The target was a helix-turn-helix transcriptional regulator from Bacillales.

Target sequence: MPLSVPIWNEGRVGSVLRLLLMMEFGTLINACRTRAGFSQEKLAEMLNRSRSCISKFEKNKKTVDAETFFRVLDLTNSKDILFSIASGVDFVTIAQQILQVTGVGG

Starting binder sequence: PKSLEEQAMEAGLRTLRAFFRFKEHMMENQAELKSKKGDKKRKRELEARARELFVEFVNAQTEFKRLYRLYMEELAANQ

Computed backbone of the complex, before any changes:
């Protein structure tokens, strides 16, 4: 599903906003951390952040910055997820793939 | 000199920064961007900025894809 030119030229602001609202980075952080076997406290220590901060990121109550998100992908050996994001694959699909790999069905 | 891995990861970070900038702009201004009653000149300015940010994201994404493919080919060749 490539997002190709010329999506923007059609003035579809509402569609873009809906896609952005579906992109929940906190869900990805939780999935990557869990797959790596890290507690929130352990990930917080590695990022030099409080456990409360990690919890808020994962619940989408605090907006994560690009550098912190990149660090999470690096620390959890999840750089393949960075490529998926760069290619335009939506986050719901990515989270489901991560959960299937860890064997967590539900 | 930087390795392909370092170049690819730096390009990935630049892509994330560009995407986060675009997302933040759209979300922070969504009320004005969706409004039919607001200042039309202001709305056009916000849309123009959004297009600029999106183009920056697409350009960064294109370079990142190129570098990541080269890096993956390097890994495969060294097996």

All structures and effects described here were predicted by computation, and none was tested in an experiment.

## Trial 1: F20Y and F54L

Binder F20 lay against target F25, V64, D65, A66 and F69, while binder F54 only grazed target W8. Together, F20Y and F54L likely disfavored complex formation and were dropped. The variant could not be placed reliably on the target. A tyrosine hydroxyl may have suited the largely nonpolar patch poorly, but neither mutation was tried alone.

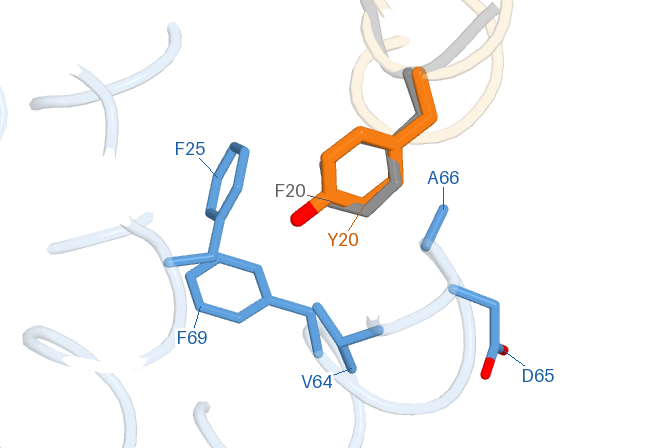
F20Y, with the old side chain gray, the new one orange, and target F25, V64, D65, A66 and F69 blue. Here and below, any dashes link polar atoms that lie close in one sampled model; the text follows the consensus of the predictions, so the two can differ.

## Trial 2: L13K

L13K replaced a leucine on the binder's first helix that touched target F70. The predicted interaction gained greatly in strength over the starting design, and the variant became the best design so far. The lysine reached both target F70 and L82, and binder A8 met target F83, although a few other contacts lapsed. Lysine's long hydrocarbon stem could plausibly cover nonpolar surface while leaving its charge in water.

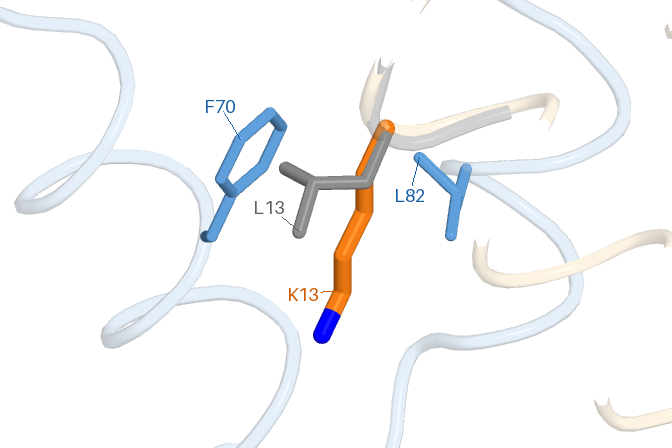
L13K beside target F70 and L82.

## Trial 3: R17E and R51K

Binder R17 formed a salt bridge with target E67 and leaned on target F70, and binder R51 rested on target W8. The R17E/R51K variant was expected to bind far less tightly than the best design so far and was discarded. No dependable binding geometry emerged. The charge reversal was the likelier cause, since it would turn attraction to target E67 into repulsion.

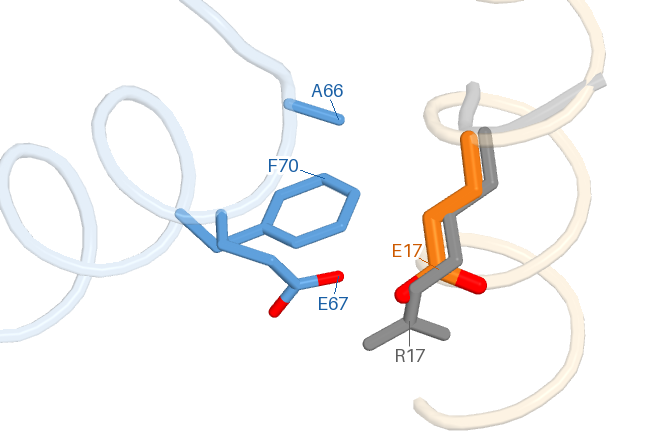
R17E near target A66, E67 and F70.

## Trial 4: E47A and Q61M

On the binder's second helix, E47 sat near the like charge of target E10, and Q61 hydrogen-bonded to the backbone of target A86 and S87. E47A with Q61M likely hindered complex formation, and neither was kept. The binder shifted, with the alanine skimming target S4 and the methionine meeting target I85. Losing the hydrogen bonds may have outweighed any relief from repulsion.

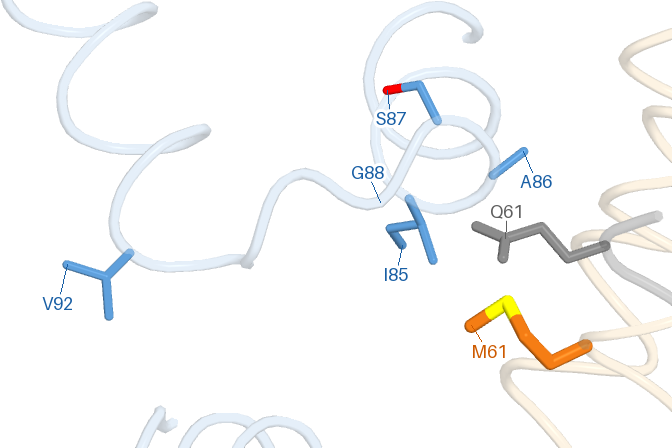
Q61M among target I85, A86 and S87.

## Trial 5: E24G and F54H

Neither binder E24 nor F54 touched the target consistently. With E24G and F54H, the modelled interaction grew stronger than that of the best design so far, and both were carried forward. The histidine lay against target V5, binder L16 regained target F69, and binder K23 hydrogen-bonded to the backbone of target L20. The glycine made no lasting contact, though it could have helped indirectly.

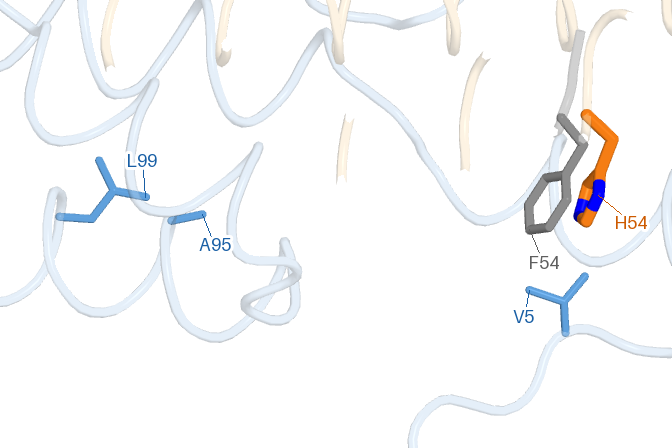
F54H with target V5, A95 and L99.

## Trial 6: R51K and F64W

Binder R51 contacted target W8, and binder F64 covered target F83, A86 and S87. The R51K/F64W variant was predicted to bind less tightly than the best design so far and was set aside. The lysine still touched target W8, but the tryptophan lay on target L82, I85 and A86. Binder K13 and L16 lost contacts with those same residues, suggesting that the larger ring crowded its neighbours.

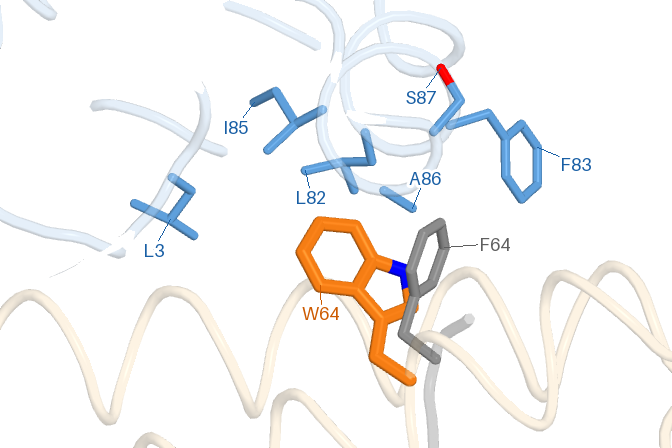
F64W amid target L82, F83, I85, A86 and S87.

## Trial 7: Q30E and Y68R

Binder Q30 touched target L17, and binder Y68 lay against target F83. Q30E with Y68R likely disfavored complex formation, so the pair was left behind. Both contacts survived, the new arginine hydrogen-bonded to target S87, and binder R51 gained a salt bridge with target E10. Only the contact between binder K65 and target S87 disappeared, so the contacts did not readily explain the result.

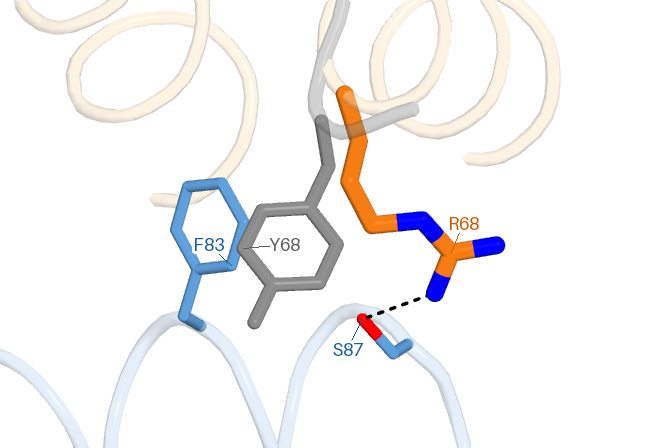
Y68R next to target F83 and S87.

## Trial 8: K13F and K23M

Binder K13 spanned target F70 and L82, while binder K23 touched target L20 and hydrogen-bonded to the backbone of target L20 and M23. With K13F and K23M, the computed interaction lost much of its strength against the best design so far, which stayed in place. The complex had no trustworthy predicted structure. Methionine could not donate lysine's hydrogen bonds, and a rigid ring may have fitted poorly at position 13.

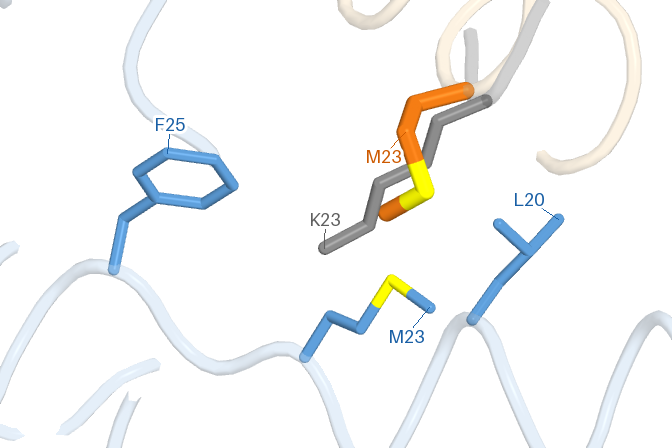
K23M alongside target L20, M23 and F25.

## Trial 9: L16V and F57T

Binder L16 sat among target F69, F70, L82, I85 and A86, whereas binder F57 had no regular partner. The L16V/F57T variant was expected to bind more tightly than the best design so far and took its place. The valine kept only target F70, the threonine made no stable contact, and binder F20 picked up target D65. A smaller residue may have let the helix settle more comfortably, but the contacts offered no clear explanation.

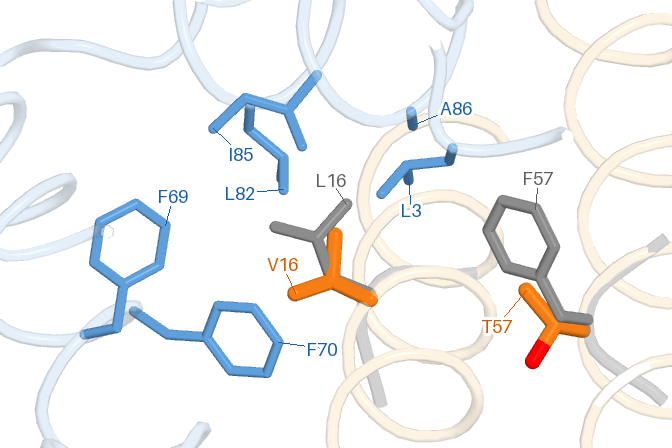
L16V and F57T with target F69, F70, L82, I85 and A86.

## Trial 10: G12R and E47Q

Binder G12 scarcely reached target L82 and A86, and binder E47 lay on target W8, close to target E10. G12R with E47Q likely disfavored complex formation strongly and was not retained. The arginine hydrogen-bonded to the backbone of target L82 and V89, while the glutamine met target V104. The binder moved and lost contacts with target L3, L17 and K79, perhaps because position 12 had too little room for a long side chain.

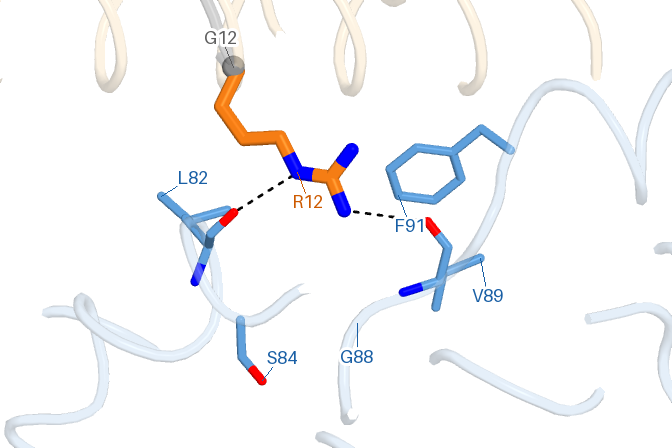
G12R near target L82, V89 and F91.

## Trial 11: M9K and Q30H

Binder M9 nestled against target K79, L82 and F83, and binder Q30 against target L17. The predicted interaction of the M9K/Q30H variant weakened relative to the best design so far, and both mutations were dropped. The histidine stayed on target L17, but the lysine kept only target F83, and binder M27 lost target L17 and L20. A positive charge near target K79 may have been unfavorable, or the histidine may have disturbed its neighbours.

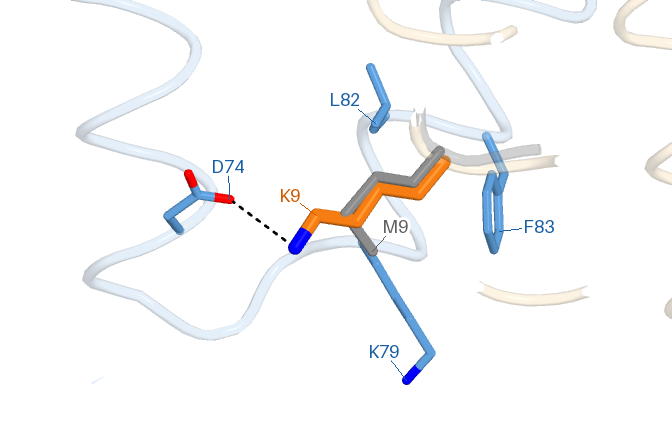
M9K with target K79, L82 and F83.

## Trial 12: A8F and F64A

Binder A8 and F64 both touched target F83, with the phenylalanine also covering target A86 and S87. The A8F/F64A variant was predicted to bind much more weakly than the best design so far and was discarded. The new ring reached target F83 and A86, while the new alanine retained only target A86. Binder Y68 left target F83, and binder Q61 lost its backbone hydrogen bond. A ring on the first helix apparently could not substitute for one on the second.

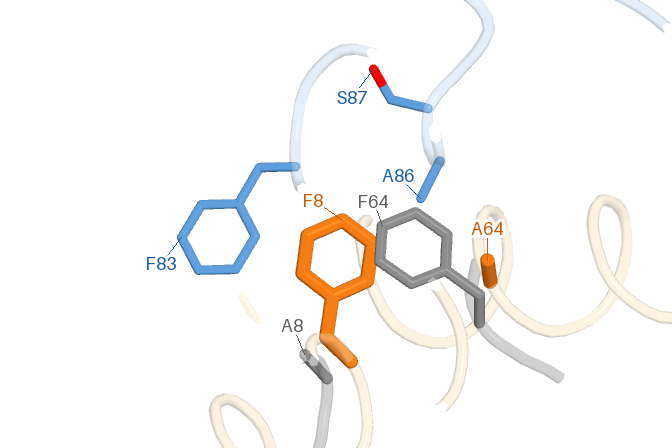
F64A and A8F around target F83, A86 and S87.

## Trial 13: R51Q

R51Q replaced the binder arginine resting on target W8. It likely left complex formation about unaffected and was not carried forward. The glutamine only brushed target I7 and W8, which suggested that the arginine's charge and packing had contributed little.

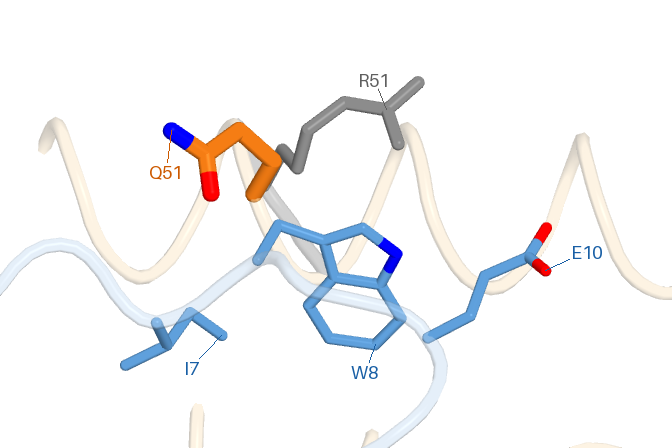
R51Q beside target I7, W8 and E10.

## Trial 14: Y68L

Y68L removed the binder's aromatic ring at position 68, which lay against target F83. The modelled interaction lost a great deal of strength against the best design so far, so the tyrosine stayed. The leucine hardly reached target F83 and S87. The binder slid toward target F91, and binder F19 lost target L3, L20 and F25. Tyrosine's reach probably helped hold the whole binder in position.

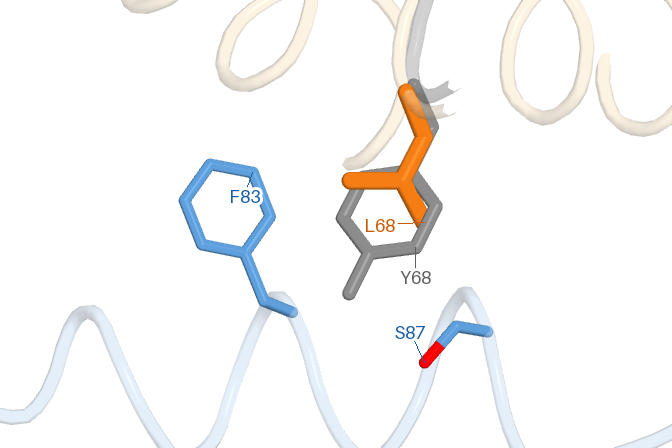
Y68L with target F83 and S87.

## Trial 15: G12M and A50V

Binder G12 made only glancing contact with target L82 and A86, and binder A50 sat against target W8. The G12M/A50V variant was expected to bind far less tightly than the best design so far and was set aside. The methionine engaged target L82, F83 and A86, but the binder was displaced and the valine found no steady partner. Either small residue may have been needed for a close approach.

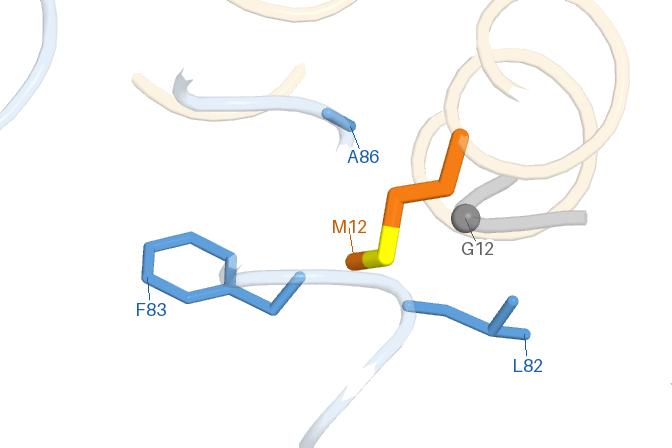
G12M among target L82, F83 and A86.

## Trial 16: A8L and F20V

Binder A8 touched target F83, and binder F20 covered target F25, V64, D65 and A66. A8L with F20V likely worked against complex formation, and neither was kept. The valine reached only target F25 and A66. The leucine stayed on target F83, but binder Y68 lost that contact. Valine may have been too short, or leucine may have crowded out the tyrosine.

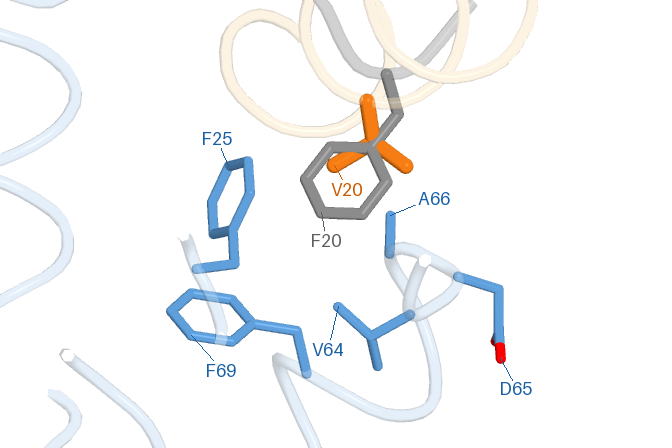
F20V amid target F25, V64, D65, A66 and F69.

## Trial 17: Q30L

Q30L put a nonpolar side chain where the binder's glutamine touched target L17. The predicted interaction became far weaker than that of the best design so far, so the glutamine remained. The leucine preserved the contact, yet the binder moved toward target F91 and I94, losing contacts with target L3, L20 and F25. Extra nonpolar surface here may have encouraged a poorer binding arrangement.

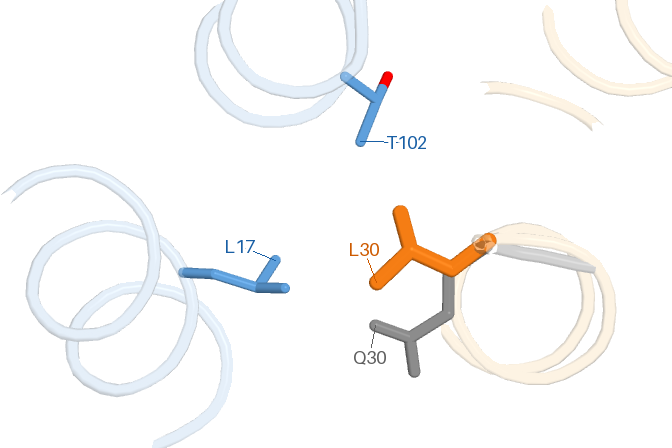
Q30L near target L17 and T102.

## Trial 18: M27F and Q61D

Binder M27 lay across target L17, L20 and L21, while binder Q61 hydrogen-bonded to target S4 and the backbone of target A86. The M27F/Q61D variant was predicted to bind much less tightly than the best design so far and was dropped. In the rearranged complex, the phenylalanine had no consistent contact, and the aspartate touched target F91 and V92, near the like charge of target D90. Lost leucine packing, lost hydrogen bonds and repulsion could all have contributed.

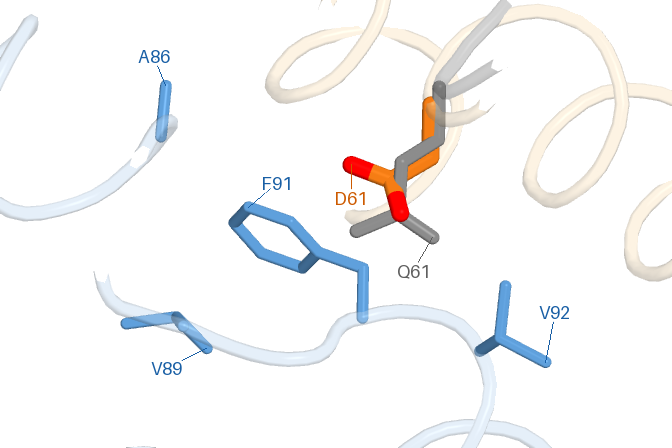
Q61D with target A86, V89, F91 and V92.

## Trial 19: F19L and F20M

Binder F19 contacted target L3, L20, M23 and F25, and binder F20 contacted target F25, V64, D65 and A66. F19L with F20M likely favored complex formation over the best design so far, and both were kept. The leucine touched only target M23, while the methionine lay on target F25, D65, A66 and F69. Binder V16 gained target F25 and I85, and binder T15 gained target A86, suggesting that slimmer side chains let the helix sit closer.

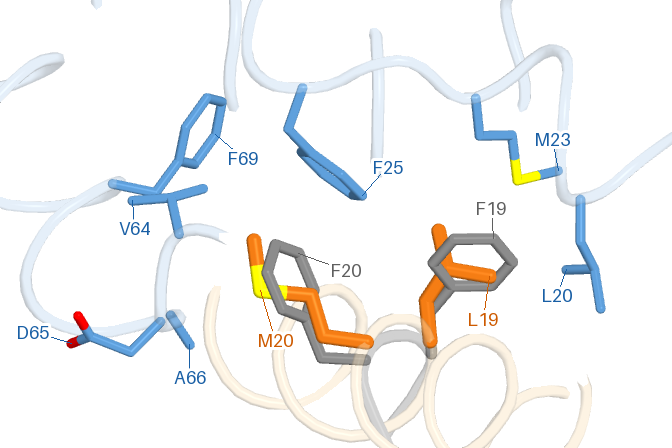
F20M and F19L among target M23, F25, D65, A66 and F69.

## The resulting design

The best design overall came from trial 19 and carried L13K, L16V, F19L, F20M, E24G, F54H and F57T. It was predicted to bind far more tightly than the starting design, through a confidently modelled interface.

Final binder sequence: PKSLEEQAMEAGKRTVRALMRFKGHMMENQAELKSKKGDKKRKRELEARARELHVETVNAQTEFKRLYRLYMEELAANQ

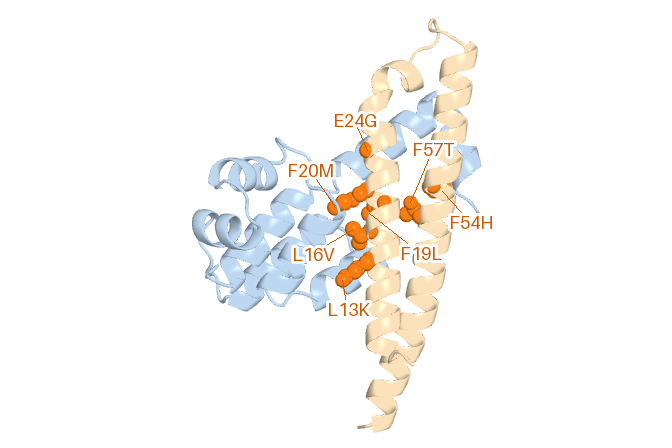
The whole final complex, with the target pale blue, the binder pale orange, and side chains that differ from the start as orange spheres.

## What the target wanted from a binder

On the binder's first helix, the predictions favored medium-sized nonpolar side chains: M9, V16, L19 and M20 against the surface around target M23, F25, F69, F70 and L82. Binder F22, M26 and M27 covered target V16, L17, L20 and L21. Long positive side chains combined packing with polar ends, with binder K13 on target F70 and L82, binder R17 paired with target E67, and binder K23 bonded to the target backbone.

On the second helix, the predictions favored aromatic F64 and Y68 against target F83, and a hydrogen-bond donor, Q61, at the backbone of target A86. Binder A50 and H54 met target W8 and I7 respectively, while position 51 tolerated glutamine.

The clearest changes to avoid in the binder were Y68L and Q30L, each tried alone. Paired mutations argued, less certainly, against bulk at positions 8 and 12, negative charge at 17 or 61, lysine at 9, and either tryptophan or alanine at 64. Added local contacts did not ensure improvement, and every variant seen to shift the binder's placement was predicted to bind more weakly.